Target, a VapC family toxin of a type II toxin-antitoxin system from Lewinellaceae: MKIFIDTAPFIYLIEEHPDFAEKVKAYFIDRFKSGDEFVTSVVTLSEFSVKPIRDQRLEIIVQLKDFIEHTGIDVLPISLIRAELAAKLRGKYQSLKGMDAFQVAVAIDEGCEKFLTNDKDLVKLDELEVVLVAEL

Starting nanobody, numbered sequentially along the chain: QVQLQESGGGLVQAGGSLRLSCAASGSPVSLYIMGWYRQAPGKQRELVAVIYAILIQYADSVKGRFTISRDNAKNTVYLQMDSLRPEDTAVYYCNALDPKNLENEYWGQGTQVTVSS

Folding the sequences together gives this model.
């Protein structure tokens, strides 16, 4: 099974969110033990890095990259096809924001069955099983 | 392929502490989901703690009392067991699971922990 990881779960994990970090850790461990594969996109790296860059805490970005490298999580690009799919998704779902549309488009194009996030608005998507961190 | 050797088990009184070690050879422990499992007489083997990269998980029964850690330079995984209880009595096993090829799962021979009241 292939699972797309949105930006928020990585933030919860690396910055040890008091409510969600343990849920994210358990999800990763359970899925790795099941042989599931994880992917994310270049959008995740961009969104994750904004606050650490602003705060001059670049070690947090290194921690994310080390985790991704250690565990073999793939960081996928935004291709032309994925950008076109993002536009189609925003046409279908009026509330779907631009960056979320790219994340979902990458997940769909990569063949992901599940999408781990904490954005409740994404639950309405038909194309993926959205997994909410809050409900783990 | 990895070979696992547990050590540090023994007899201890309730409230005491032990540190288990799992020395690995043949492959770096960092490549594996490393875990401690235990099996009491007449019971099924159960998960105690797991470590993989920065990911750590504990069984509810040991949270706050047990700590798993990894020393990559020594290629060794540890289980620090504090505030031991008689129900912690079991054979403790080290486990290494390759998350990229689940057929590659390795077990140590086990080390006995006995907690007396």
């Amino acid at each position: 099974m292939k699972i797309f990881i949105d930006t928020a779960p990585f933030i919860y994990l690396i910055e040890e969110h008091p409510d969600f970090a343990e849920k994210v850790k358990a999800y990763f461990i359970d899925r790795f033990k099941s042989g599931d594969e994880f992917v994310t996109s270049v959008v995740t790296l961009s969104e994750f890095s904004v606050k650490p860059i602003r705060d001059q805490r670049l070690e947090i970005i290194v921690q994310l990259k080390d985790f991704i490298e250690h565990t073999g999580i793939d960081v996928l690009p935004i291709s032309l096809i994925r950008a076109e799919l993002a536009a189609k998704l925003r046409g279908k779902y009026q509330s779907l924001k631009g960056m979320d549309a790219f994340q979902v488009a990458v997940a769909i194009d990569e063949g992901c069955e599940k999408f781990l996030t904490n954005d409740k608005d994404l639950v309405k998507l038909d194309e993926l099983e959205v997994v909410l961190v809050a409900e783990l | 392929q990895v070979q696992l050797q547990e050590s540090g088990g023994g007899l201890v009184q309730a409230g005491g502490s032990l540190r288990l070690s799992c020395a690995a050879s043949g492959s770096p422990v960092s490549l594996y989901i490393m875990g401690w499992y235990r099996q009491a007489p007449g019971k099924q083997r159960e998960l105690v703690a797991v470590i993989y990269a920065i990911l750590i998980q504990y069984a509810d029964s040991v949270k706050g009392r047990f700590t798993i850690s990894r020393d990559n330079a020594k290629n060794t995984v540890y289980l620090q067991m504090d505030s031991l209880r008689p129900e912690d009595t079991a054979v403790y096993y080290c486990n290494a699971l390759d998350p990229k090829n689940l057929e590659n799962e390795y077990w140590g021979q086990g080390t006995q922990v006995t907690v007396s009241s």

The site was mostly helical, with hydrophobic target residues (Leu13, Phe28, Ile29, Phe32, Phe67) alongside polar ones (Lys25, Lys33, His70, Thr71). The nanobody's CDR2 covered the hydrophobic part, where Leu55 lay against all of those nonpolar side chains. CDR1 and CDR3 met the target around Phe32 and Lys33. Hydrogen bonds linked binder Ser30, through the backbone, to target His70, and framework Tyr37 to target Lys33.

All structures and binding effects here were computed, and none was checked by experiment. Each mutant was compared with the baseline, the best design up to that point.

Ile54Phe, in CDR2, was predicted to be severely damaging. Ile54 had rested against target Leu13 and Phe67, whereas the mutant could not be placed reliably on the target. Phenylalanine is also hydrophobic, so its larger, rigid ring was the likely difficulty.

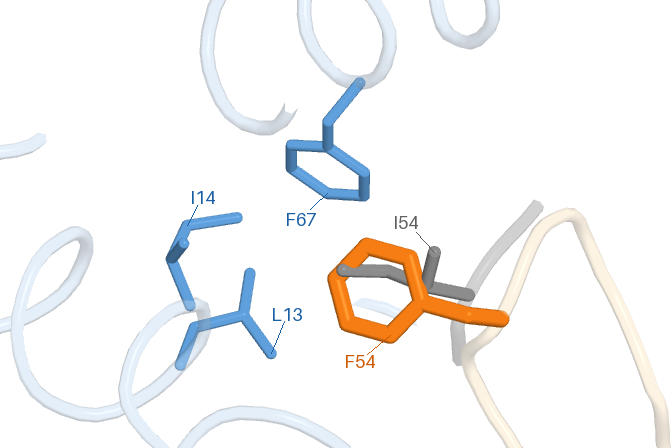
Ile54Phe near target Leu13, Ile14 and Phe67, with the old side chain gray, the new one orange and target residues blue. In every panel, a dashed line is a polar contact in that particular model; the description keeps to bonds found in a majority of the models.

Gln57Thr, also in CDR2, came out ahead in the prediction. Glutamine had touched target Ala26, and threonine kept that contact while adding Ile29. Its short, branched side chain carries a methyl group that plausibly suited this nonpolar patch of helix. The mutant became the baseline.

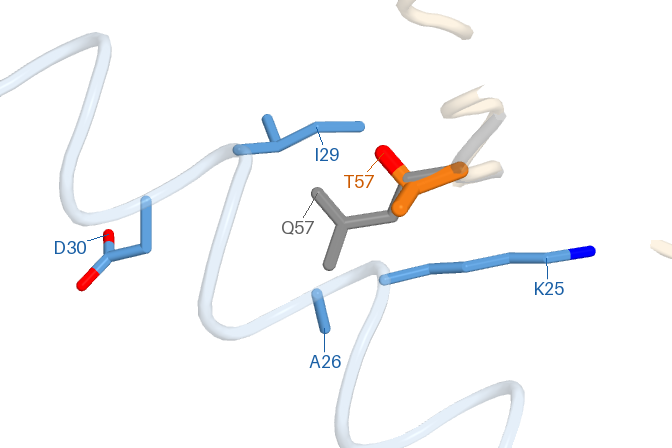
Gln57Thr beside target Lys25, Ala26, Ile29 and Asp30.

With Pro99Phe in CDR3, the modelled interaction got much weaker. Proline only grazed target Phe32 in the baseline, and the mutant had no dependable binding pose. So light a contact explained little, but proline may have been holding the loop in shape, or the ring may have lacked room.

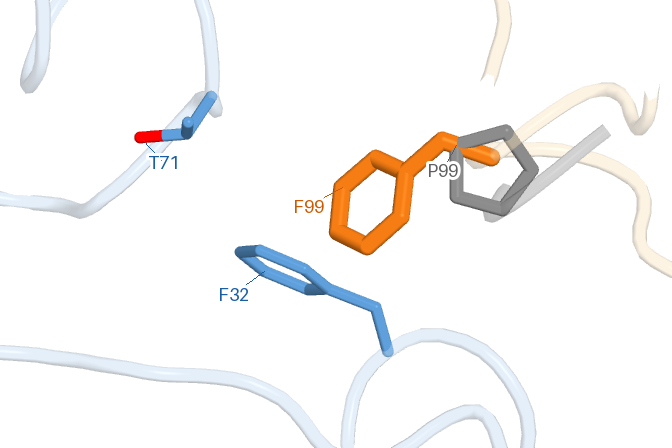
Pro99Phe near target Phe32 and Thr71.

Ile54Val scored below the baseline. Valine, shorter by one carbon, still met target Phe67 but no longer reached Leu13. Isoleucine's extra length therefore seemed to help it bridge the two.

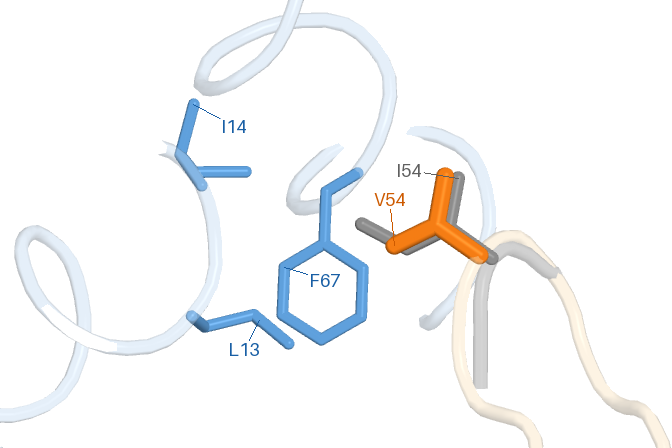
Ile54Val with target Leu13, Ile14 and Phe67.

Ile33Val in CDR1 and Ile56Phe in CDR2, made together, fell far behind in the prediction. Ile33 had lain against target Phe32 and Lys33, while Ile56 only brushed Glu22, Lys25 and Ile29. No convincing complex emerged. Lost packing at 33 or added bulk at 56 could have been responsible, and the pair did not distinguish them.

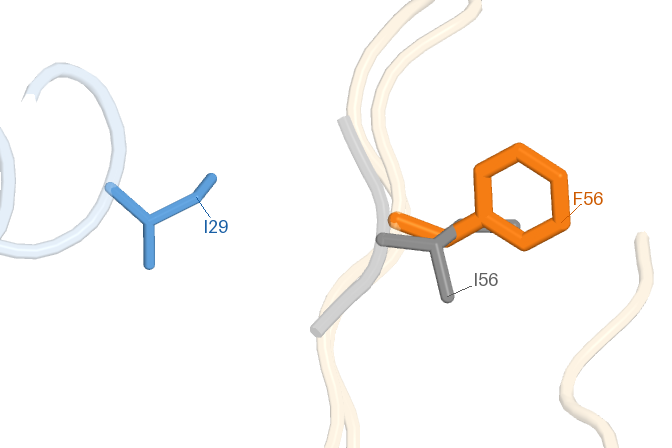
Ile56Phe next to target Ile29.

Ile54Trp was predicted to be highly damaging. Isoleucine's fit against target Leu13 and Phe67 gave way to an uncertain pose. Taken with phenylalanine and valine, this suggested a narrow size requirement, with aromatic rings too bulky and valine too short.

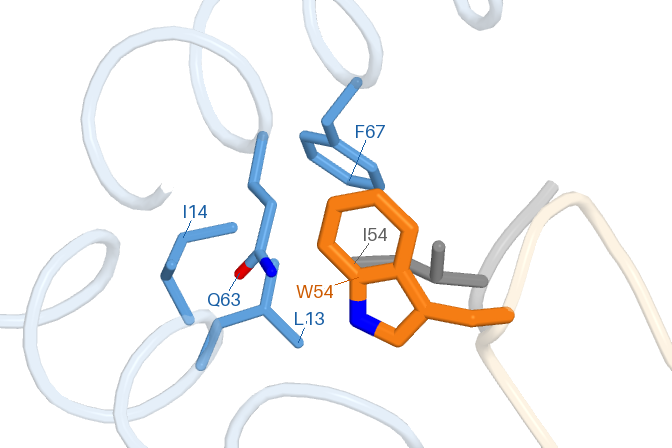
Ile54Trp among target Leu13, Ile14, Gln63 and Phe67.

The combination of Ala53Ser in CDR2 and Leu102Gln in CDR3 was predicted to be tolerated, finishing about level with the baseline. Serine kept alanine's contacts with target Phe67 and His70. Glutamine stayed against Ser34 and Gly35 but lost leucine's contact with Lys33. Both positions appeared to accept a polar residue of similar size, although opposing effects could have cancelled. Neither replacement was kept.

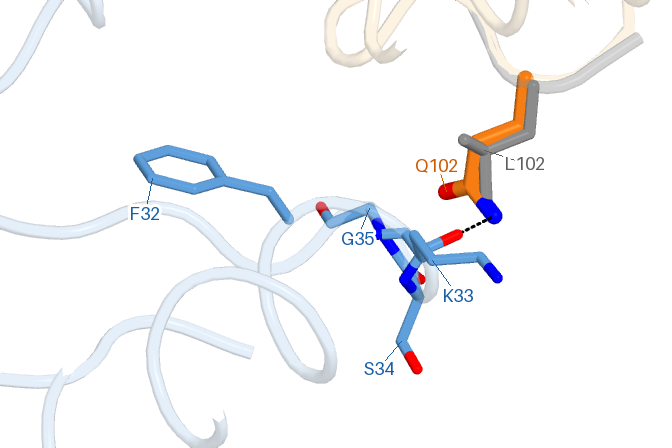
Leu102Gln beside target Phe32, Lys33, Ser34 and Gly35.

Pairing Tyr52Phe in CDR2 with Leu102Phe made the modelled interaction far weaker. Tyr52 had sat against target Phe32 and Thr71, and Leu102 against Lys33, Ser34 and Gly35. The mutant, with a hydroxyl removed at one position and a ring added at the other, found no reliable placement. This result alone could not assign the loss to either replacement.

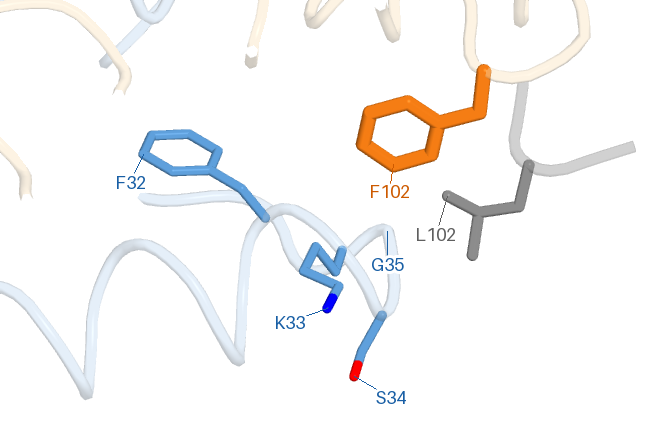
Leu102Phe near target Phe32, Lys33, Ser34 and Gly35.

Tyr52His scored far below the baseline, and its position on the target was uncertain. Histidine's ring is smaller and more polar than tyrosine's, and probably could not cover target Phe32 while extending to Thr71.

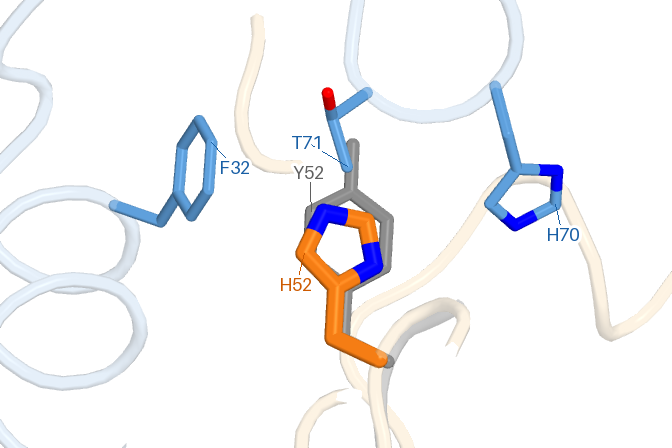
Tyr52His with target Phe32, His70 and Thr71.

Thr57Tyr came out a long way behind in the prediction. Threonine had fitted against target Ala26 and Ile29, but tyrosine gave no trustworthy pose. Since the longer, flexible glutamine had been accommodated here, the trouble was probably the broad, rigid ring so close to the helix.

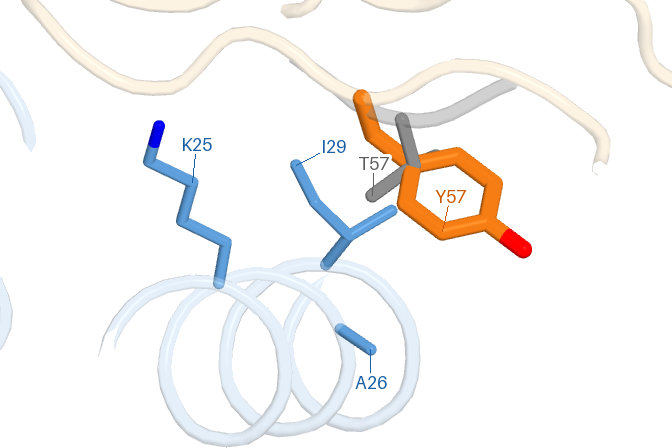
Thr57Tyr beside target Lys25, Ala26 and Ile29.

For Tyr52Leu, the predicted effect was strongly damaging. Tyrosine's packing on target Phe32 and Thr71 was replaced by no well-defined arrangement. Leucine is hydrophobic but shorter and has no flat aromatic face, so hydrophobicity alone seemed insufficient.

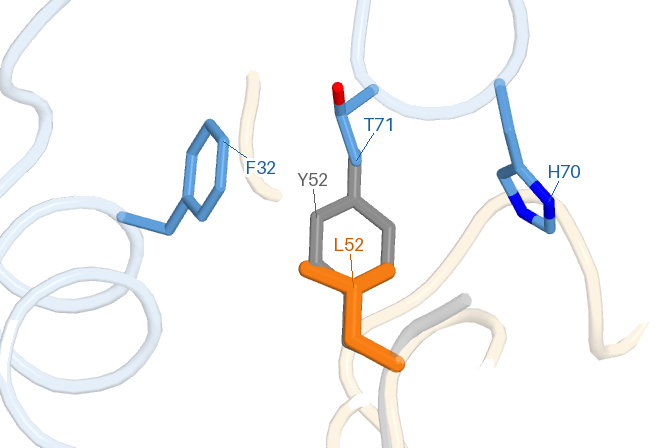
Tyr52Leu, laid onto the earlier design's pose, with target Phe32, His70 and Thr71.

Tyr52Met also left the modelled interaction much weaker, again without a credible pose. Methionine offers length and flexibility, yet it apparently could not stand in for tyrosine against target Phe32 and Thr71. Tyrosine's ring shape, its hydroxyl or both may have mattered.

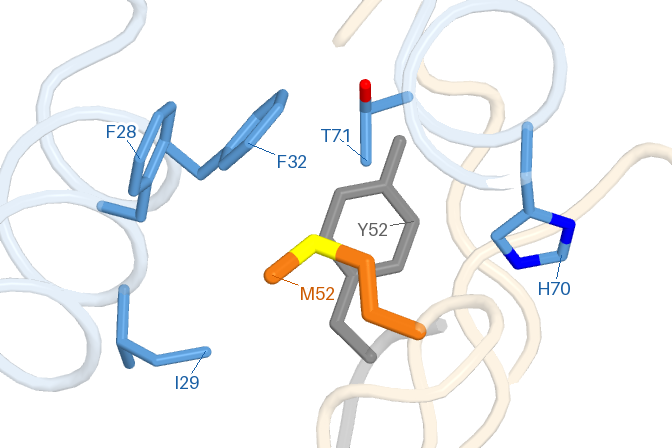
Tyr52Met among target Phe28, Ile29, Phe32, His70 and Thr71.

Leu102Phe on its own scored far below the baseline. Leucine had lain along target Lys33 to Gly35, at the end of a helix, and the mutant could not be docked with confidence. A rigid ring may have fitted there less easily than leucine or glutamine. This replacement was enough to account for the earlier double mutant's loss, which left the effect of Tyr52Phe unknown.

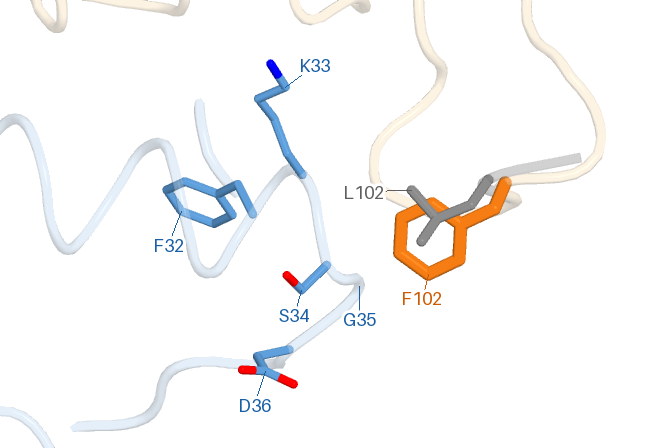
Leu102Phe with target Phe32, Lys33, Ser34, Gly35 and Asp36.

Leu31Lys in CDR1 together with Glu105Asn in CDR3 was predicted to be advantageous. Neither position made a steady contact with the target before or after, and elsewhere binder Leu102 lost its contact with Lys33, so the contacts did not explain the gain. The pair made the nanobody more positive and might have altered its loop conformations, but neither replacement could be credited separately. Both joined Thr57 in the new baseline.

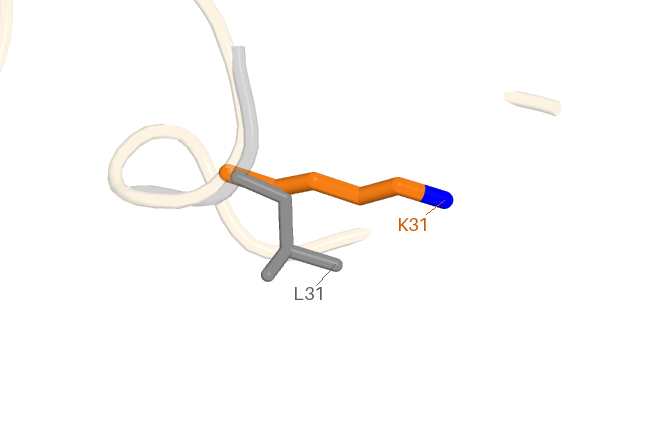
Leu31Lys, with no target residue close enough to be drawn.

On this baseline, Leu102Phe came out behind in the prediction. Leucine had touched target Ser34 and Gly35, and phenylalanine kept these and reached Lys33 as well. The loss was smaller than before and a pose was retained, suggesting that the ring's cost depended on the rest of the nanobody. The added contact brought no predicted benefit, and the replacement was dropped.

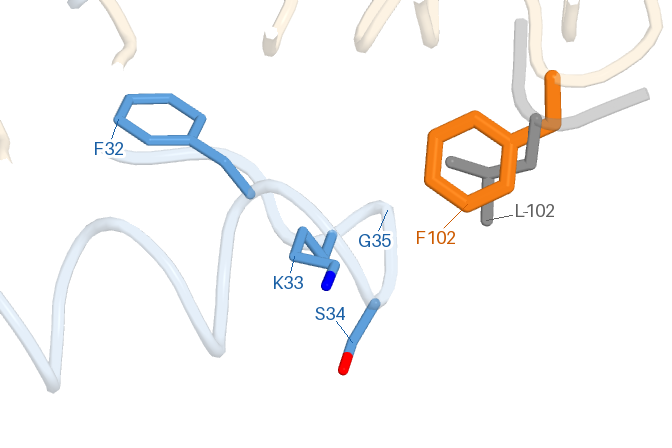
Leu102Phe against target Phe32, Lys33, Ser34 and Gly35.

The best design overall carried Leu31Lys, Gln57Thr and Glu105Asn. It scored far above the starting nanobody in the prediction, with a confidently modelled interface in which Thr57 also touched target Lys25.

Final sequence: QVQLQESGGGLVQAGGSLRLSCAASGSPVSKYIMGWYRQAPGKQRELVAVIYAILITYADSVKGRFTISRDNAKNTVYLQMDSLRPEDTAVYYCNALDPKNLENNYWGQGTQVTVSS

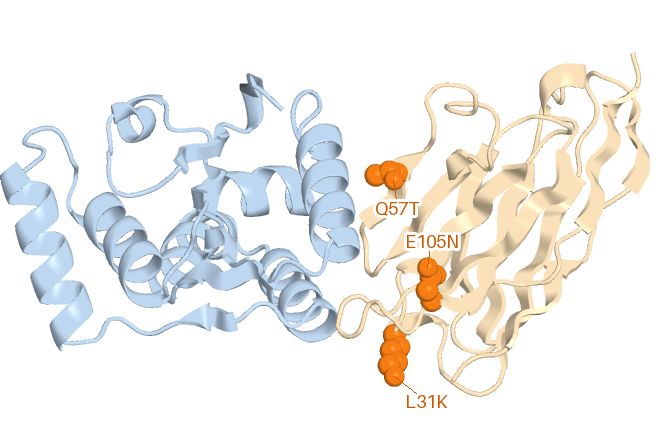
The final complex, with the target pale blue, the binder pale orange and side chains that differ from the start as orange spheres.

The predictions favored a closely fitted CDR2 on the target's hydrophobic helical surface. They preferred tyrosine at binder position 52 against Phe32 and Thr71, isoleucine at 54 to span Leu13 and Phe67, and a compact threonine at 57 against Ala26 and Ile29. Leu55, Val50, Leu97 and the hydrogen bonds from Ser30 and Tyr37 persisted in the final interface, though they were never varied. At the edge, the models supported keeping Pro99 and Leu102, tolerated Ser53 with Gln102, and favored Lys31 with Asn105 away from direct contact.

The changes to avoid, on these predictions, were new aromatic rings at 54, 57, 99 or 102, shortening Ile54, exchanging Tyr52 for histidine, leucine or methionine, and combining Val33 with Phe56. Matching the size and shape of each spot appeared to count for more than adding hydrophobic bulk.